Q: The target is a GIY-YIG nuclease family protein from Cytophagales, and the binder is an antibody Fv. HC and LC mark its heavy and light chains, and each chain is numbered straight through. What is this target, and where does the antibody sit?
Target sequence: MPCRVGITTDPAKRKSYWESQVIGLKNWKILASYNAKSKALEHEKRYAERYGCKLSLGGVDGKGSWSVYRFEYLRTKPEKKPKS
Starting antibody, heavy chain then light chain: VH: QVQLVQSGAEVKKPGSSVKVSCKASGGLSEDSIISWVRQAPGQGLEWMGWIMLFLGLTNYAQKFQGRVIITADESSNTAYMELNSLKSEDTAVYYCAKLEYRIDPYSSYSVPTPFDIWGQGTMVTVSS VL: DIVLTQTPLSLPVSLGDQASISCRSSQSLVNNSGNTTLHWYLQKPGQSPKLLIYKASNRASGVPDRFSGSGSGTDFTLKISRVEAEDLGVYFCSQNLFLPLFTFGAGTKLELK

Predicted starting complex, target first:
């Protein structure tokens, strides 16, 4: 089952975003929270390398703590493209 | 139940290195953190650094950056702390301690546990 | 950086006394889950520290009910309603709000007068 790992300063908002982007989201977990983005990014990379999870693209720089999250999913929802 | 068992006491000369082991006798989870804390005679507790065994991810207190190396052997559930360029002020009892993150049933966050399991301590004496 | 300030550093008592130990944090210890990440440890002479109180007010397993913790935000108190001989030692407060840093207070030595 594919998984993703990412970082965020707003885990609830980020979870809602991923619920809208994937089918079958489960096992959402905050792995750790850091006082520095760079430490969260290092954790994210190590986790992705160890468990083969895809890195999450994007994210909004914010204030406060940086949480490292992971989840599993069945598949990504198809992107709708405008007709030409 | 997890227990942490440390290697025995050591007497070292200034300028040398020491490597202390910390073996978890029960299983560790992927969320487990092994932290190293020292206590000089008559003094308080001083955090040195930690490792997440399964990721090999380490972080060190700034005071020890460049002198401490924390490693792990996942297959034996053992963490190691090596302190280099020893000085007399490094004379202390060195503890390993465990914490982990656990899921809060009412939120989307994992929360850290306290240091609920401590090793027995390893006395390191640095003298000429 | 989070600084924990314990007072007093030494607390002489007689057995049966009530004891009170303070820990003040330089910033709030409430995490993103709403949990308070302030804990208390007792280190008896010649022993490793042992967890006494977690999340400010919860007694660890096997800790007698004469121990109580209270406080929120930045100001925390550990109380012992009637000191017994087995309670002597050094009490540390600790915080683990965010990785990577953990902080300990300087300790409060509970000792006989």

A: GIY-YIG domains are best known from enzymes that cut DNA; the sequence here may be one domain of a larger protein. The site combines a strand, Lys29 to Tyr34, with a helical face running from Lys39 to Tyr51, plus Pro11, Trp28, Asn35, Ser65 and Ser67 nearby. It mixes greasy and aromatic surface with several positive charges: Lys29, Lys39, Arg46 and Arg50. In the starting model, HC CDR-H2 covers the helix, CDR-H3 follows the strand, and LC CDR-L3 sits around Tyr34 and Asn35. Every structure and every verdict on binding here is computed; nothing has been measured in a laboratory. Each trial is judged against the incumbent, the best design so far.

Q: The first trial joins HC Met52Leu + HC Asn59Leu, both in CDR-H2, with LC Phe98Tyr in CDR-L3. Does it raise, lower, or preserve binding to the target?

A: It lowers it, by prediction, so the incumbent stays. Leu52 still rests against target His43, as Met52 did. Asn59 had a hydrogen bond to target Lys39; Leu59 keeps only the greasy contact. Tyr98 stays near Asn35 and Ser65 but leaves Tyr34. A likely factor is that leucine cannot hydrogen-bond to the lysine through its side chain, though the three mutations can't be separated.

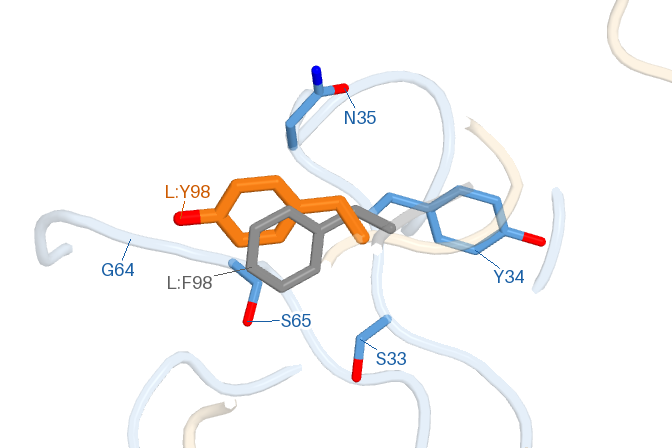
LC Phe98Tyr near target Ser33, Tyr34, Asn35, Gly64 and Ser65, with the old side chain in gray, the new one in orange and the target in blue. Dashes in these pictures mark polar contacts in a single prediction; the text counts only contacts that most of the models share.

Q: Next come HC Glu30Ile in CDR-H1, HC Asn59Ser in CDR-H2 and HC Ser108Leu in CDR-H3. Does this trial render the binder less effective at binding the target?

A: Yes, it is predicted to be less effective, and the incumbent is kept. Glu30 hydrogen-bonds to target Tyr51; Ile30 instead lies against Tyr47 and Tyr51. Ser59 loses Lys39 altogether, and Leu108 makes only a loose approach to Lys15. The exchange of polar bonds for greasy contact may explain the drop, but the blame is shared among three mutations.

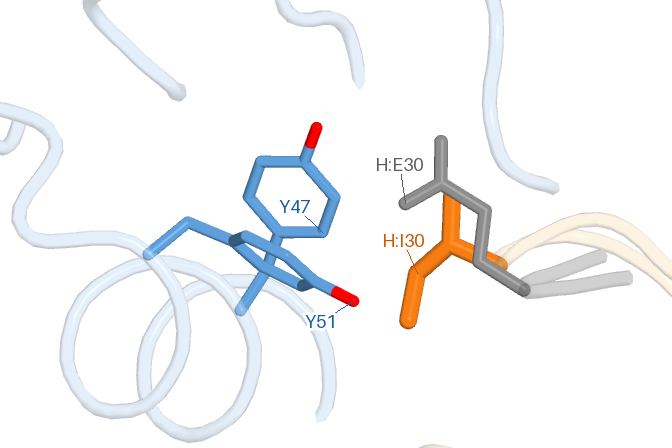
HC Glu30Ile beside target Tyr47 and Tyr51.

Q: This trial combines HC Leu55His in CDR-H2, HC Ile103Gln + HC Tyr109Leu in CDR-H3, and LC Pro100Glu in CDR-L3. True or false: the binder no longer binds the target as well as the incumbent.

A: False; it is expected to bind about as well, which is not enough to replace the incumbent. Leu55 touches His43, Arg46, Tyr47 and Arg50, whereas His55 meets Leu31 and Tyr47 and hydrogen-bonds to His43. Gln103 gives up Lys29, and Leu109 gives up Pro11. Glu100, however, gains contact with Tyr34, Asn35 and Lys39, plus hydrogen bonds to the backbone of Asn35 and Ala36. New polar contacts may be offsetting lost greasy ones.

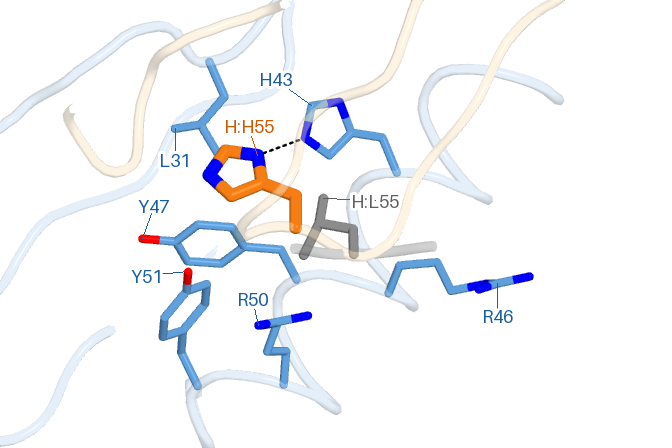
HC Leu55His among target Leu31, His43, Arg46, Tyr47, Arg50 and Tyr51.

Q: Now a single mutation in CDR-H3, HC Tyr101Leu. Does it reduce binding to the target?

A: No, it is predicted to increase it, and Leu101 is carried forward in a new incumbent. Both side chains rest against target Ala32, so the direct contact hardly changes. Around it, HC Ile103 moves from Lys29 to Ile30, and the side chain of HC Tyr109 hydrogen-bonds to the backbone of Thr9. HC Ser110 swaps its bond to the Ile30 backbone for contact with Ala32. Perhaps the smaller, purely greasy leucine suits the alanine better and lets the loop resettle.

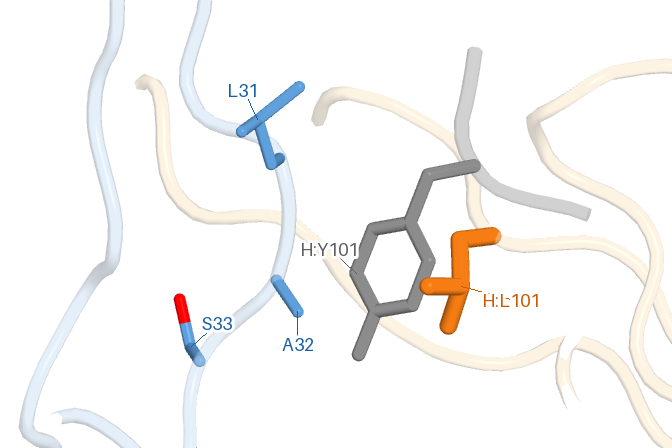
HC Tyr101Leu near target Leu31, Ala32 and Ser33.

Q: Four heavy-chain mutations follow: Glu30Ser in CDR-H1, Phe54Gly + Leu55Thr in CDR-H2, and Tyr109Phe in CDR-H3. Does the trial raise, lower, or preserve binding to the target?

A: It lowers it, and the predicted loss is large; the incumbent stands. Ser30 loses the hydrogen bond to Tyr51. Gly54 keeps its backbone bonding to the helix but has no side chain to offer. Thr55 touches only Arg46, where Leu55 also reached His43, Tyr47 and Arg50. Phe109 lacks the hydroxyl of tyrosine, and the bond to the Thr9 backbone goes. Thinner contact along the helix is a plausible cause, though no one mutation can be singled out.

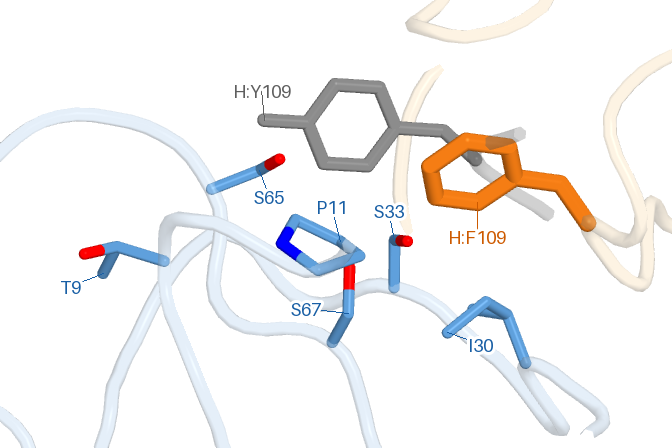
HC Tyr109Phe near target Thr9, Pro11, Ile30, Ser33, Ser65 and Ser67.

Q: Take LC Leu99Phe alone, in CDR-L3. Does it render the binder less effective at binding the target?

A: Yes, far less effective in the prediction, so Leu99 remains in the incumbent. Leu99 lies against target Tyr34 and shares a backbone hydrogen bond with Asn35. Phe99 loses both and only skims Ala32. The disturbance spreads: HC Trp50 leaves Tyr34, and HC Leu55 leaves His43. Since this is the only mutation, the loss belongs to it, probably because the larger aromatic ring does not fit where leucine did.

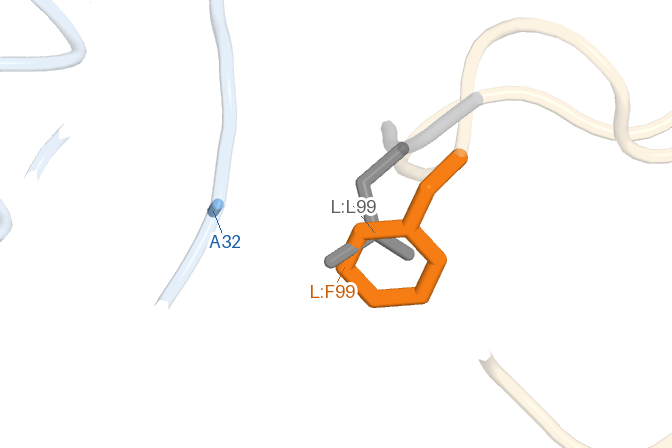
LC Leu99Phe near target Ala32, with the old binder laid onto the new pose.

Q: This trial pairs HC Ile103Leu in CDR-H3 with LC Phe98Leu + LC Leu101Asp in CDR-L3. True or false: the binder no longer binds the target as well as the incumbent.

A: False; it is predicted to bind better, and all three mutations are carried forward. Leu103 loses the contact with Ile30. Leu98 touches Ser33, Tyr34, Asn35 and Ser65, while Phe98 had been left with only Asn35. Asp101 hydrogen-bonds to Asn35, which Leu101 did not touch. HC Ser110 also regains its bonds to Ile30. The light-chain contacts look like the likelier source of the gain, since a polar aspartate suits an asparagine, but the trial doesn't separate them.

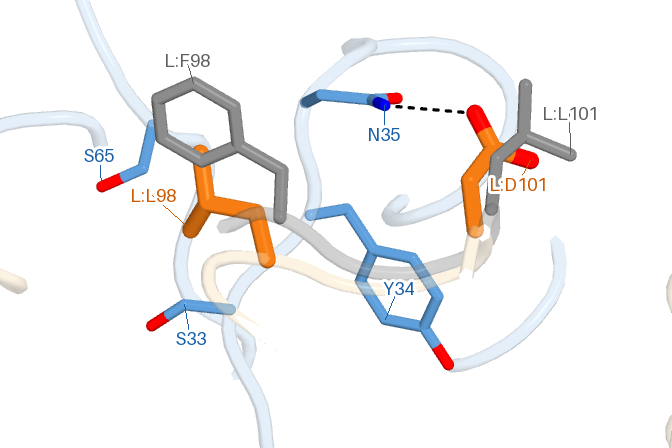
LC Phe98Leu and LC Leu101Asp near target Ser33, Tyr34, Asn35 and Ser65.

Q: Next are HC Ser108Met + HC Ser110Tyr in CDR-H3 and LC Leu98Thr in CDR-L3. Does the trial reduce binding to the target?

A: Yes, it is predicted to reduce it, and the incumbent holds its place. Met108 and Tyr110 both reach Lys29, and Met108 gains a backbone bond with Ile30. But Tyr110 loses the bond serine's side chain made to the Ile30 backbone, and Thr98 loses all four of Leu98's contacts. LC Asn32 also lets go of Ser65. The smaller, more polar threonine may leave Tyr34 uncovered, though the mutations act together.

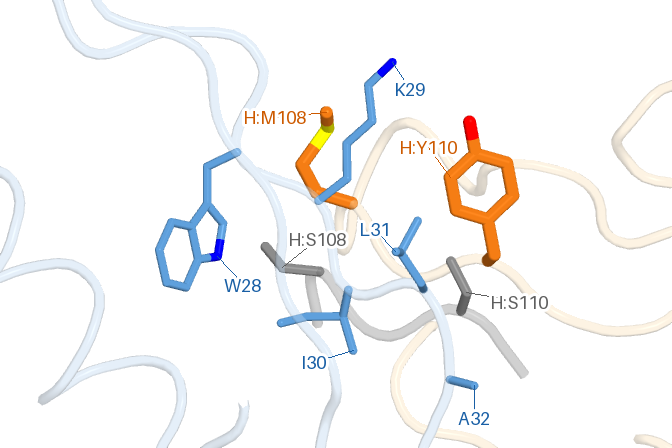
HC Ser110Tyr and HC Ser108Met near target Trp28, Lys29, Ile30, Leu31 and Ala32.

Q: Consider HC Phe54Leu + HC Leu55Pro in CDR-H2, HC Tyr109Lys in CDR-H3 and LC Pro100Ala in CDR-L3. Does this trial raise, lower, or preserve binding to the target?

A: It lowers it, with a large predicted loss, and nothing is carried forward. Leu54 loses Phe54's firm hold on Arg50, Ala100 loses Lys39, and HC Ser110 loses its bonds to Ile30. Yet Pro55 still covers the helix, and Lys109 gains bonds to Thr9 and Ser65 as well as contact with Pro11. The contacts therefore don't fully account for so large a drop; new bonds in a model don't guarantee a better prediction.

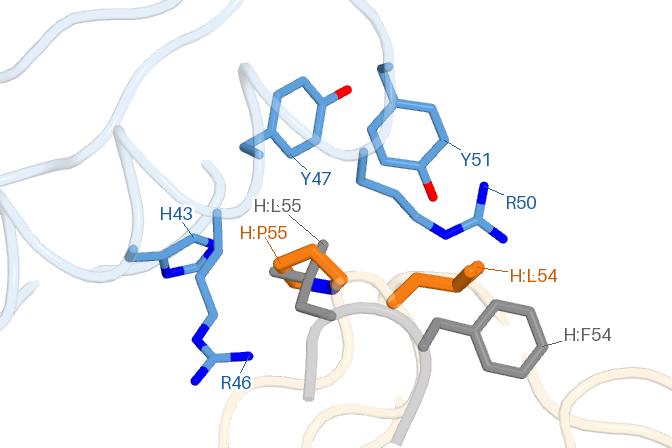
HC Leu55Pro and HC Phe54Leu near target His43, Arg46, Tyr47, Arg50 and Tyr51.

Q: This trial makes HC Leu55Ser + HC Leu57Glu in CDR-H2, LC Asn32Val in CDR-L1 and LC Asp101Ala in CDR-L3. Does it render the binder less effective at binding the target?

A: Yes, much less effective by prediction, and the incumbent is unchanged. The model doesn't place this version reliably, so its new contacts can't be read. What is at stake is clear from the incumbent: Leu55 and Leu57 cover the helix around His43 and Arg46, Asn32 bonds to Ser65, and Asp101 bonds to Asn35. Replacing two greasy side chains with polar ones probably hurts, but the trial cannot apportion the loss.

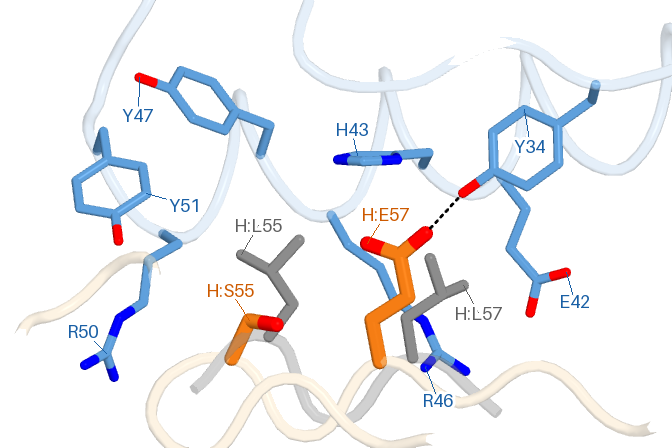
HC Leu55Ser and HC Leu57Glu near target Tyr34, Glu42, His43, Arg46, Tyr47, Arg50 and Tyr51.

Q: Now HC Tyr109Ile + HC Ser110Gly in CDR-H3, with LC Leu98Arg in CDR-L3. True or false: the binder no longer binds the target as well as the incumbent.

A: True; it is predicted to bind far less well, and the incumbent stays. Ile109 still meets Ile30. Gly110 keeps a backbone bond there, but without a side chain it loses the second bond and the contact with Leu31. Arg98 touches only Asn35, and neighbouring light-chain contacts with Ser33, Lys39 and Ser65 disappear. A long, charged arginine is probably a poor replacement for leucine against Tyr34, though the share of each mutation is unknown.

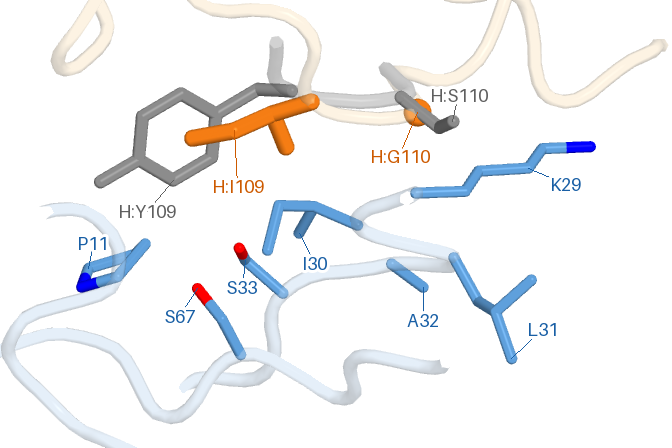
HC Ser110Gly and HC Tyr109Ile near target Pro11, Lys29, Ile30, Leu31, Ala32, Ser33 and Ser67.

Q: HC Ser108Asn is tried alone in CDR-H3. Does it reduce binding to the target?

A: No, predicted binding holds at about the same level, and the incumbent keeps Ser108. Serine makes only a glancing approach to Ile30; asparagine does much the same, adding Trp28. Both are small and polar, and with so little contact at stake, a small effect is unsurprising.

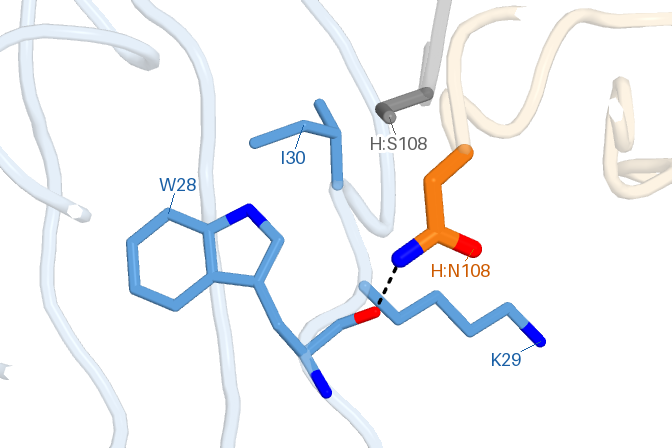
HC Ser108Asn near target Trp28, Lys29 and Ile30.

Q: Another single mutation in CDR-H3 is HC Tyr106Ser. Does it raise, lower, or preserve binding to the target?

A: It preserves it, as far as the prediction can tell, and the incumbent keeps Tyr106. Neither tyrosine nor serine has a lasting contact with the target. Losing a large aromatic side chain costs little here, presumably because it wasn't being used for binding.

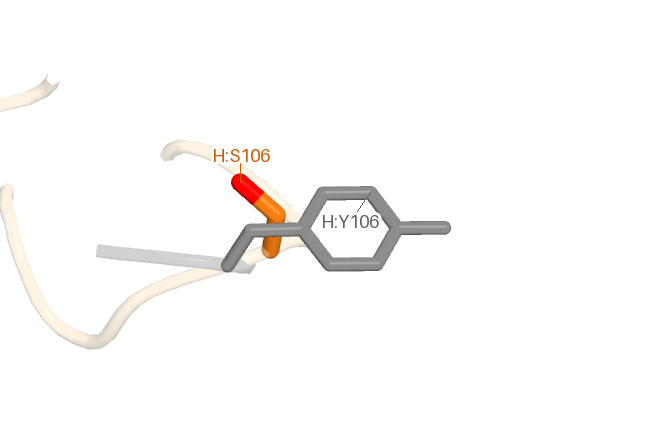
HC Tyr106Ser, with no target residue close enough to be drawn.

Q: LC Pro100Leu changes one residue of CDR-L3. Does it render the binder less effective at binding the target?

A: Yes, it is predicted to be less effective, and Pro100 stays in the incumbent. Proline rests against target Lys39, while Leu100 only grazes Asn35. Nearby, HC Asn59 loses its hydrogen bond to Lys39, LC Asn32 loses Ser65, and LC Leu98 loses Tyr34. The loss belongs to this mutation, but the contacts don't say why one greasy residue serves so much better than another.

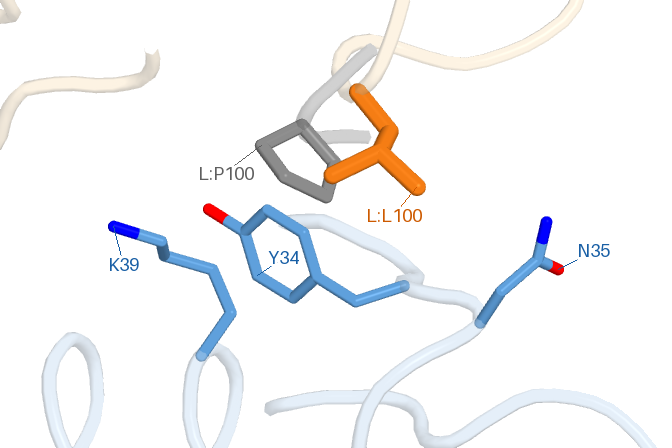
LC Pro100Leu near target Tyr34, Asn35 and Lys39.

Q: This trial joins HC Leu53Pro in CDR-H2 and HC Ser108Asn in CDR-H3 with LC Ser33Val + LC Asn35Asp in CDR-L1. True or false: the binder no longer binds the target as well as the incumbent.

A: False; it is predicted to bind better, and all four mutations are carried forward. Asn108 now shares a backbone hydrogen bond with target Ile30. The other three positions touch nothing on the target before or after. Asn108 made little difference alone, so the gain seems to need the other mutations or the combination, and the contacts don't show how they contribute.

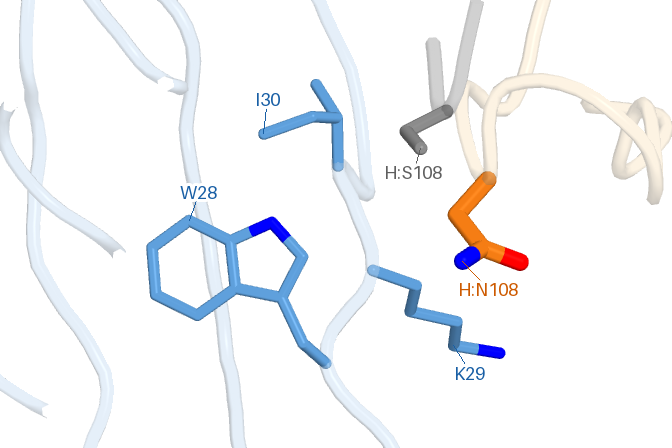
HC Ser108Asn near target Trp28, Lys29 and Ile30.

Q: Which design ends up as the overall best?

A: The last incumbent, predicted to be far better than the start. It carries HC Leu53Pro, Tyr101Leu, Ile103Leu and Ser108Asn, and LC Ser33Val, Asn35Asp, Phe98Leu and Leu101Asp.
Final antibody, heavy chain then light chain: VH: QVQLVQSGAEVKKPGSSVKVSCKASGGLSEDSIISWVRQAPGQGLEWMGWIMPFLGLTNYAQKFQGRVIITADESSNTAYMELNSLKSEDTAVYYCAKLELRLDPYSNYSVPTPFDIWGQGTMVTVSS VL: DIVLTQTPLSLPVSLGDQASISCRSSQSLVNNVGDTTLHWYLQKPGQSPKLLIYKASNRASGVPDRFSGSGSGTDFTLKISRVEAEDLGVYFCSQNLLLPDFTFGAGTKLELK

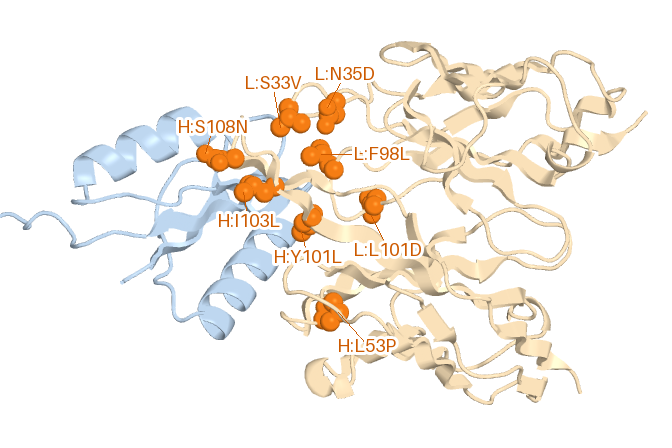
The whole final complex, with the target in pale blue, the binder in pale orange and the side chains that differ from the start as orange spheres.

Q: What does this target want from a binder?

A: On the helix, the predictions favor greasy side chains at HC 55 and 57, over His43 and Arg46. Thr, Pro and Ser at 55 all appear in trials with large losses, though His appears in one that holds level, and none was tested alone. They also favor Asn at HC 59 for Lys39 and Glu at HC 30 for Tyr51; every replacement there came in a losing trial, always in company. HC Glu74 pairs its negative charge with Arg50 but was never varied.

Along the strand, Leu at HC 101 is the clearest gain, because it was tested alone. Ser at HC 110 bonds to Ile30, and both trials that replaced it lost ground. HC 106 appears free to change.

On the light chain, Leu at 99 is the firmest requirement: Phe alone brings a large loss. Pro at 100 beats Leu in a direct test, although Glu was tolerated in a mixed trial. Leu at 98 against Tyr34 and Asp at 101 beside Asn35 are favored with less certainty, since they arrived together. The predictions advise against oversized rings at LC 99, polar or charged replacements at LC 98, and trading away the greasy cover of the helix. They also warn against judging a mutation by its new contacts alone.